A protein surface crowded with charges is an awkward thing to grip, because each charged group gives up favorable contacts with water when a partner covers it. This site on the bacterial acyl-CoA thioester hydrolase YbgC mixes arginines, lysines and acidic residues with a few nonpolar ones, across strands and loops. The binder was an antibody Fv, and each mutant was compared with the best design so far, the incumbent. All structures and outcomes here were computed, not measured in a laboratory.

Target sequence: MSSPQIPMTGAVFRLQCRVIYADTDAAGVVYNATYLRYLEMGRTEMMRARGLPYSTIEKRGLILPVTESYLRYKAPARYDDLITIDTSLAEMKKVSCRFNYRIVLARENNTEQLLAKGFTVHACVDRQGKLTPFPADIRQTMNNLVQKG

Starting antibody: VH: EVQLVESGGGVVQPGRSLRLSCAASGFTFRDYDMHWVRQAPGKGLEWVAVIYSIGFHPYYADSVKGRFTISRDNSKSTLYLQMNNLRAEDTAVYYCAREDLKRTRDGQQLIEILTYWGQGTLVTVSS VL: QSVLTQPPSVSAAPGQKVTISCSGSSSNIGSNFVSWYQQLPGTAPKLLIYDKNVRPSGIPDRFSGSKSGTSATLGITGLQTGDEADYYCGTYDDSLDAFVFGGGTKLTVL

This is the structural model for those sequences.
Amino acid sequence: MSSPQIPMTGAVFRLQCRVIYADTDAAGVVYNATYLRYLEMGRTEMMRARGLPYSTIEKRGLILPVTESYLRYKAPARYDDLITIDTSLAEMKKVSCRFNYRIVLARENNTEQLLAKGFTVHACVDRQGKLTPFPADIRQTMNNLVQKG
Amino acid sequence: EVQLVESGGGVVQPGRSLRLSCAASGFTFRDYDMHWVRQAPGKGLEWVAVIYSIGFHPYYADSVKGRFTISRDNSKSTLYLQMNNLRAEDTAVYYCAREDLKRTRDGQQLIEILTYWGQGTLVTVSS
Amino acid sequence: QSVLTQPPSVSAAPGQKVTISCSGSSSNIGSNFVSWYQQLPGTAPKLLIYDKNVRPSGIPDRFSGSKSGTSATLGITGLQTGDEADYYCGTYDDSLDAFVFGGGTKLTVL
Repeated sequence: MSSPQIPMTGAVFRLQCRVIYADTDAAGVVYNATYLRYLEMGRTEMMRARGLPYSTIEKRGLILPVTESYLRYKAPARYDDLITIDTSLAEMKKVSCRFNYRIVLARENNTEQLLAKGFTVHACVDRQGKLTPFPADIRQTMNNLVQKG
Repeated sequence: EVQLVESGGGVVQPGRSLRLSCAASGFTFRDYDMHWVRQAPGKGLEWVAVIYSIGFHPYYADSVKGRFTISRDNSKSTLYLQMNNLRAEDTAVYYCAREDLKRTRDGQQLIEILTYWGQGTLVTVSS
Repeated sequence: QSVLTQPPSVSAAPGQKVTISCSGSSSNIGSNFVSWYQQLPGTAPKLLIYDKNVRPSGIPDRFSGSKSGTSATLGITGLQTGDEADYYCGTYDDSLDAFVFGGGTKLTVL
């Protein structure tokens, strides 16, 4: 029985996020579905930092809906934790892309704790929902993110 | 000071069971993934099992799947290995180890390392 | 069989340099950095080096590591008789979601 591979092969973008009460459930830990919002925050800010905010992509008539998501939970995040959302663009295809993620928490002695890992897969579609290739300039910028420095 | 102390080893006949314990101190046990690693006499290290800090989705080497169960009691800072249906090839020194996750200086990668090891407990499976 | 492949033994004279290789795959060494463990006779393994040149306190700088593709190398310079030990590479394997070791290399200092 094997897990999906989730290698952080491209350049990693790091986003810190404070866990707030609205993120937690009755058990006092971050609710499992909230992690999908953390993944969205990670990829959104990664794309912004690399000159491709999603608003710019949408002005080009393109939408990147999520077609697959996967999360494996290893430890809970709790209220007031300062977590780091690692995001990398793992794969570019003609009409799709994949982001890989790790969510971590700083611990003692410069160690970290892995809280979750996962991926999302996105289609590139036009405003009518039809699959469309990434424009060449956008694809080139995204391909640079796939390569490790 | 981080300390890991294994106990519960001994001599048992094939087909019998043993339960190993690893007492942890000097760190917040519940925050760390823990491993069992074994070493047959005169042989190399063989990874046996891992359990996450909250106990979800333990993983096992194929050689022990279905026979061994890793568990933990975070309130007692103790790691366990329940070994059922023991075979002669399970004869080994069993080590517990704490996994640390370290980020590289450039921030790009996370490195899983087994930083702290106990001194081991010997299990001999012999008729 | 170990997931990672190491030569069974290496030897060199005191003061010389030796290297120990470790071969893996894209799911382990290709995606993750390698850590090295030293096991002196009759003792538990101990962490020796990770991430090229990051060493726990007490490990001298004559121990070094490198990684290329799906292979890693431990280098030891200025060999001393006290370096005689078994050396293991280890890394995380993304497909197994588990830690894996090499088969070990016995270093003899002659």

Residues are numbered sequentially along each chain, not by an antibody convention.

## Mutant 1: heavy-chain Asp31 and Tyr59

The changes were heavy-chain Asp31 to Leu and Tyr59 to Gly. Asp31 had formed a salt bridge with target Arg107 and a backbone hydrogen bond to target Gln113, while Tyr59 hydrogen-bonded to target Arg72. Predicted binding was far weaker, and the starting design stayed. No reliable pose emerged. Neither new side chain can hydrogen-bond to arginine, but the loss could not be assigned to either alone.

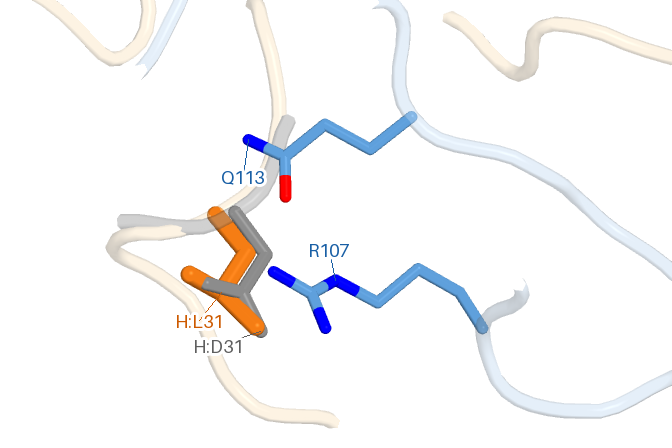
Heavy-chain Asp31 to Leu beside target Arg107 and Gln113, with the old side chain gray, the new one orange and target residues blue. These views use one predicted model apiece and draw its polar contacts as dashes; the text counts only contacts that most of the models share.

## Mutant 2: heavy-chain Gly107 and light-chain Ser95

Heavy-chain Gly107 to Met came with light-chain Ser95 to Val. The glycine had grazed target Val12 and Arg14, and the serine rested against target Gln5. The pair was predicted to destabilize the complex and was dropped. Met107 lay against Arg14, while Val95 only brushed Gln5, which light-chain Asp94 now contacted. Replacing glycine may have restricted the loop, though the valine could equally have been responsible.

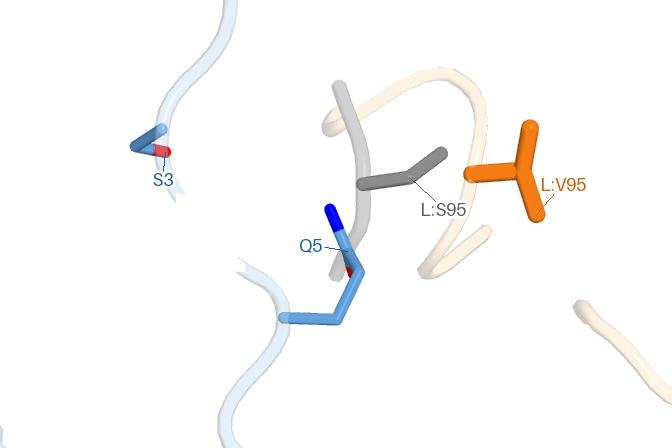
Light-chain Ser95 to Val, with target Ser3 and Gln5.

## Mutant 3: heavy-chain Asp100 and Gln109

Next came heavy-chain Asp100 to Leu and Gln109 to Tyr, both in CDR-H3, the third heavy-chain binding loop. Asp100 had sat against target Thr111, and Gln109 just reached target Lys148. Predicted binding became much weaker, so the incumbent remained. The mutant could not be placed with confidence. Either bulkier residue might have disturbed the loop's shape.

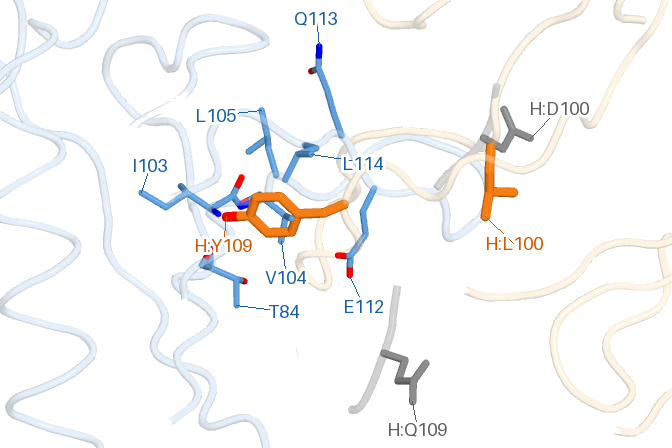
Heavy-chain Asp100 to Leu and Gln109 to Tyr, overlaid on the incumbent's pose near target Val104, Glu112, Gln113 and Leu114.

## Mutant 4: heavy-chain Leu101

Heavy-chain Leu101 to Val shortened a residue that touched target Glu112 and Leu114 and shared a backbone-to-backbone hydrogen bond with Glu112. Predicted binding was essentially unchanged, and leucine stayed. Valine kept the Glu112 interactions but lost Leu114, while new contacts included a salt bridge from heavy-chain Asp33 to target Lys74. The Leu114 contact seemed dispensable, or was compensated.

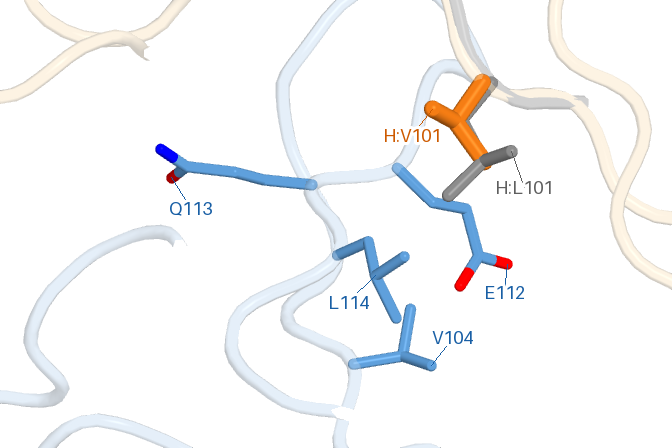
Heavy-chain Leu101 to Val among target Val104, Glu112, Gln113 and Leu114.

## Mutant 5: heavy-chain Asp31

Heavy-chain Asp31 to Tyr put an aromatic ring in place of the acid paired with target Arg107. This was predicted to stabilize the complex greatly, and the mutant became the incumbent. Tyr31 lay against target Arg107 and Glu108, and heavy-chain Thr28 and Tyr32 gained hydrogen bonds to Glu108. The old salt bridge and Gln113 hydrogen bond disappeared, as did a salt bridge from light-chain Asp97 to target Arg72. The ring probably offered a broad packing surface, and removing a negative charge may have let Glu108 approach.

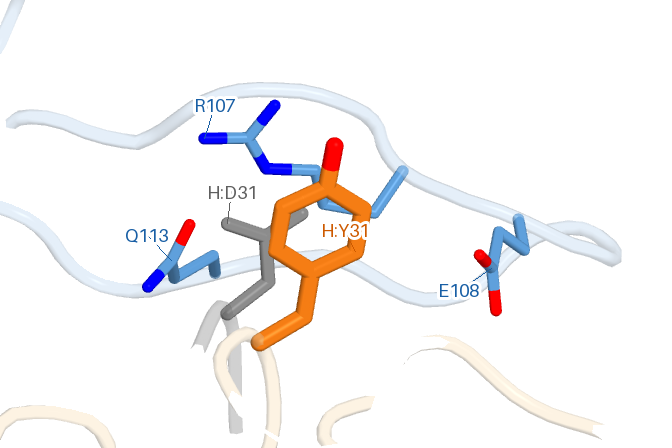
Heavy-chain Asp31 to Tyr, with target Arg107, Glu108 and Gln113.

## Mutant 6: heavy-chain Phe56

Heavy-chain Phe56 to Tyr added a hydroxyl to a ring with no consistent target contact. Predicted binding held level, and the change was not kept. Tyrosine found no lasting partner either.

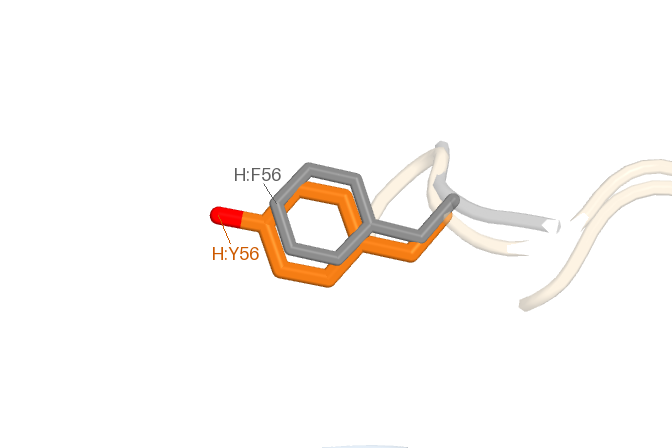
Heavy-chain Phe56 to Tyr, with no target residue near enough to draw.

## Mutant 7: heavy-chain Arg103

Heavy-chain Arg103 to Lys kept the positive charge. The arginine had formed salt bridges with target Asp86 and Glu112, despite lying against target Arg14 and near target Arg102. The change was predicted to destabilize the complex severely and was discarded. No dependable pose remained. Arginine's flat guanidinium group can span neighboring acids and stack on another arginine, which lysine's compact amine probably could not reproduce.

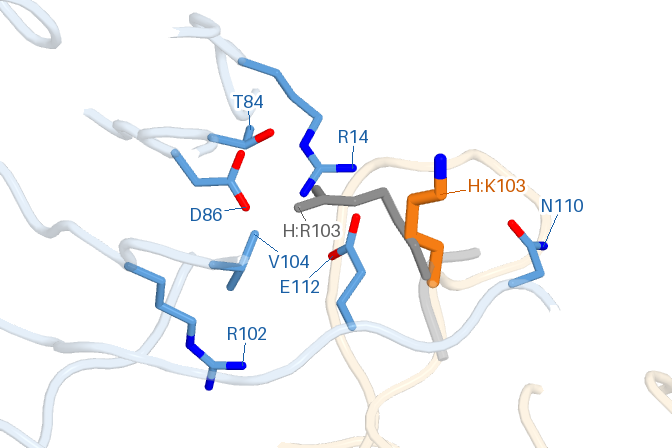
Heavy-chain Arg103 to Lys amid target Arg14, Asp86, Arg102 and Glu112.

## Mutant 8: light-chain Ser31 and Asp94

Light-chain Ser31 to Leu accompanied light-chain Asp94 to Glu. The serine had no persistent contact, and the aspartate now rested on target Gln5. Predicted binding was stronger, making this the incumbent. Both new residues touched target Pro7, and Glu94 formed a salt bridge with target Arg102. Proline's nonpolar ring suits leucine, and glutamate reaches farther than aspartate, so either or both could have helped.

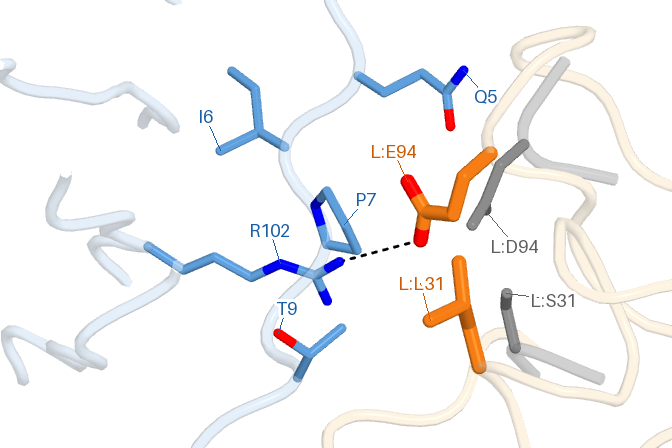
Light-chain Ser31 to Leu and Asp94 to Glu, near target Gln5, Pro7 and Arg102.

## Mutant 9: heavy-chain Phe27 and Leu101

Heavy-chain Phe27 to Trp was combined with heavy-chain Leu101 to Gly. Phe27 had skimmed target Glu108, while Leu101 contacted target Glu112 and Leu114. Weaker predicted binding left the incumbent in place. Trp27 still only skimmed Glu108, and Gly101 kept its backbone hydrogen bond but lost all packing. Heavy-chain Thr28 and Tyr32 lost some hold on Glu108. Glycine may have removed support that valine preserved, or tryptophan may have shifted its own loop.

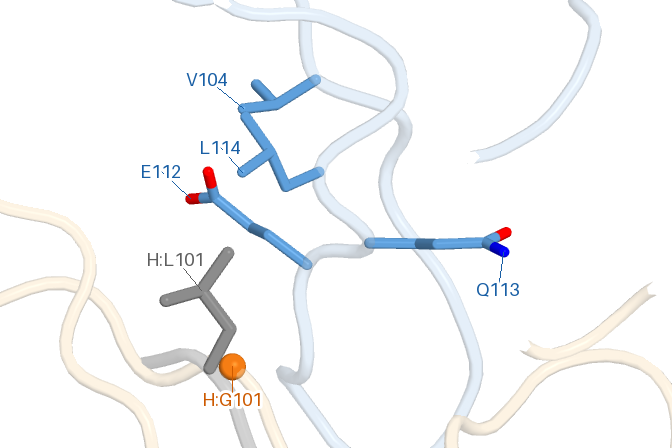
Heavy-chain Leu101 to Gly, with target Val104, Glu112, Gln113 and Leu114.

## Mutant 10: heavy-chain Tyr31

Heavy-chain Tyr31 to Asn exchanged the ring lying on target Arg107 and Glu108 for a small amide. It was predicted to destabilize the complex, and tyrosine stayed. Asn31 hydrogen-bonded to target Arg107 and Gln113 but did not pack against Glu108, and heavy-chain Thr28 lost its hydrogen bonds to that glutamate. Since asparagine is also neutral, charge removal alone seemed insufficient to explain tyrosine's advantage.

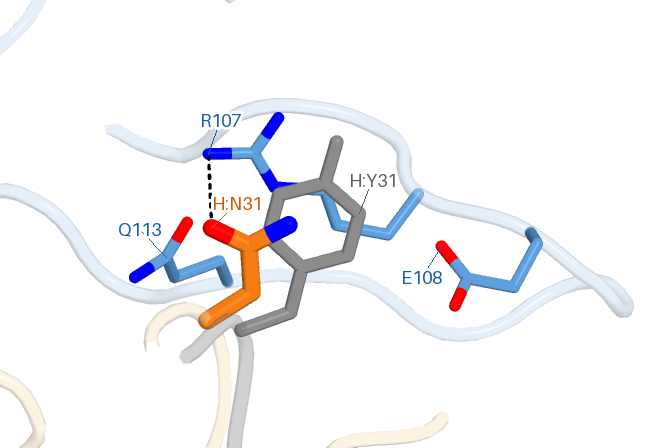
Heavy-chain Tyr31 to Asn beside target Arg107, Glu108 and Gln113.

## Mutant 11: heavy-chain Phe56

Heavy-chain Phe56 to Tyr was tried on the updated incumbent, where the ring still lacked a regular partner. It made no appreciable difference to predicted binding and was set aside. The tyrosine likewise engaged nothing consistently.

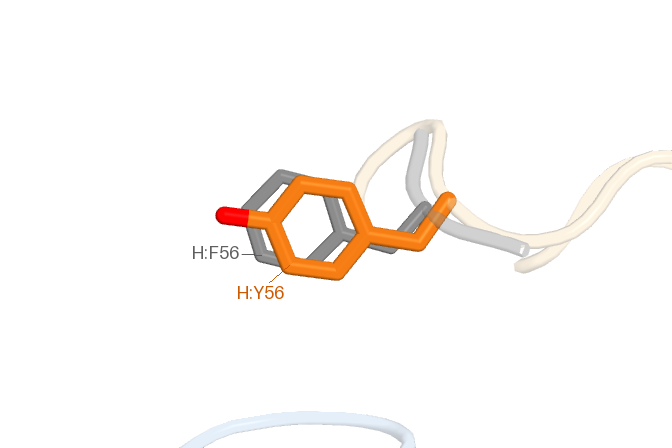
Heavy-chain Phe56 to Tyr, with no target residue within drawing range.

## Mutant 12: heavy-chain Tyr52

Heavy-chain Tyr52 to Asp replaced a ring resting against target Lys74. The change was predicted to stabilize the complex and was carried forward. Asp52 hardly reached Lys74, heavy-chain Asp33 lost its salt bridge to that lysine, and heavy-chain Leu110 gained contact with target Arg102. These contacts did not clearly explain the gain, though an acid may have suited the positively charged surroundings.

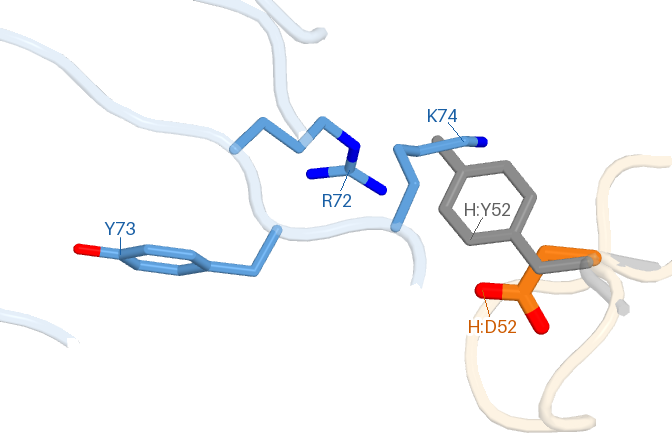
Heavy-chain Tyr52 to Asp, near target Arg72, Tyr73 and Lys74.

## Mutant 13: light-chain Leu31 and Ser95

Light-chain Leu31 to Ile was paired with light-chain Ser95 to Ala. Leucine had lain on target Pro7, and serine grazed target Gln5. Predicted binding stayed about the same, and neither change was retained. Ile31 contacted target Thr9 instead, while Ala95 still grazed Gln5. One nonpolar contact apparently stood in for another.

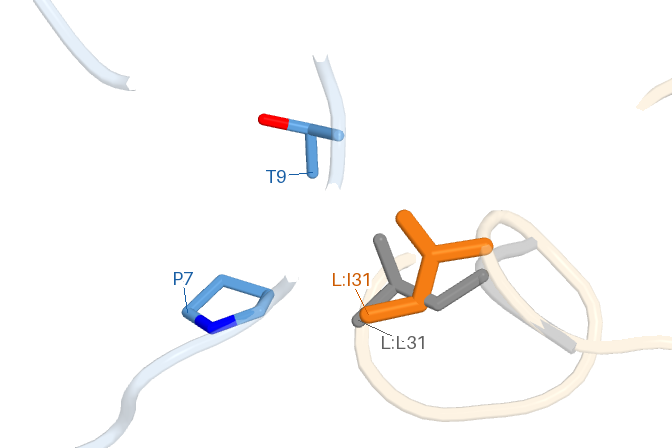
Light-chain Leu31 to Ile, with target Pro7 and Thr9.

## Mutant 14: heavy-chain Phe56

Heavy-chain Phe56 to Tyr came up again, with the phenylalanine still making no stable contact. The predicted effect was neutral, and the incumbent stood. The hydroxyl presumably lay too far from the target to matter.

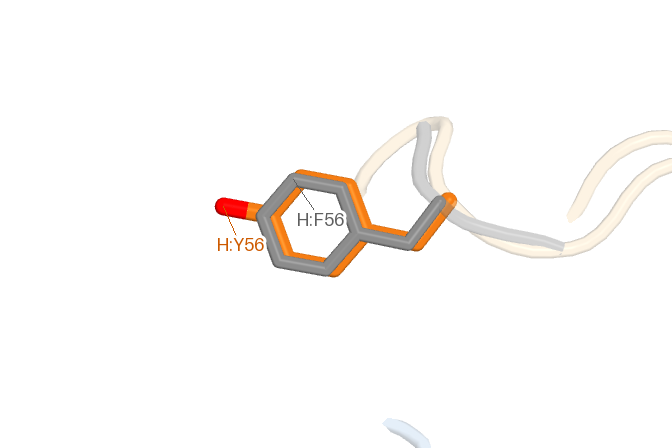
Heavy-chain Phe56 to Tyr, with no target residue close enough to show.

## What the predictions favor

The best design was mutant 12, carrying heavy-chain Asp31 to Tyr and Tyr52 to Asp, and light-chain Ser31 to Leu and Asp94 to Glu. Its interface was confidently modelled, and its predicted binding was far stronger than the starting design's.

Final antibody: VH: EVQLVESGGGVVQPGRSLRLSCAASGFTFRYYDMHWVRQAPGKGLEWVAVIDSIGFHPYYADSVKGRFTISRDNSKSTLYLQMNNLRAEDTAVYYCAREDLKRTRDGQQLIEILTYWGQGTLVTVSS VL: QSVLTQPPSVSAAPGQKVTISCSGSSSNIGLNFVSWYQQLPGTAPKLLIYDKNVRPSGIPDRFSGSKSGTSATLGITGLQTGDEADYYCGTYDESLDAFVFGGGTKLTVL

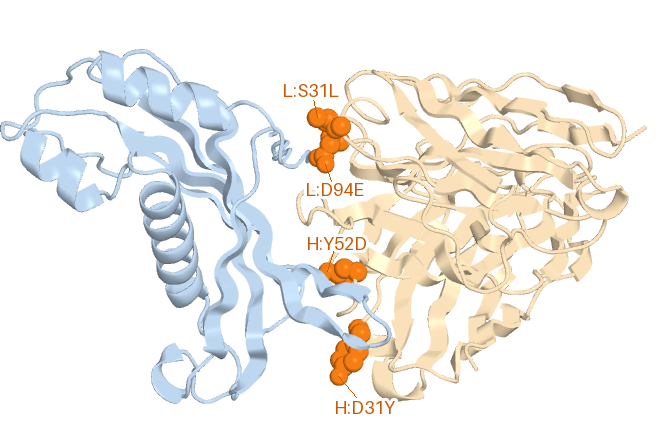
The final complex, with the target pale blue, the antibody pale orange and changed side chains as orange spheres.

The predictions favored arginine at heavy-chain 103, bridging target Asp86 and Glu112, and tyrosine at heavy-chain 31, covering target Arg107 and Glu108 while heavy-chain Thr28 and Tyr32 supplied hydrogen bonds. Heavy-chain 101 paired its backbone with target Glu112 and accepted leucine or valine. Heavy-chain 52 preferred aspartate to tyrosine. An aliphatic residue at light-chain 31 suited target Pro7 or Thr9, although leucine's benefit was never separated from that of light-chain Glu94, whose contacts did not persist in the final model.

The clearest things to avoid were lysine at heavy-chain 103 and a small polar residue at heavy-chain 31. Heavy-chain Tyr59, Asp100 and Gly107 were altered only in pairs that weakened predicted binding, so they warrant caution. On this charged surface, the predictions favored side-chain shape and reach as well as complementary charge.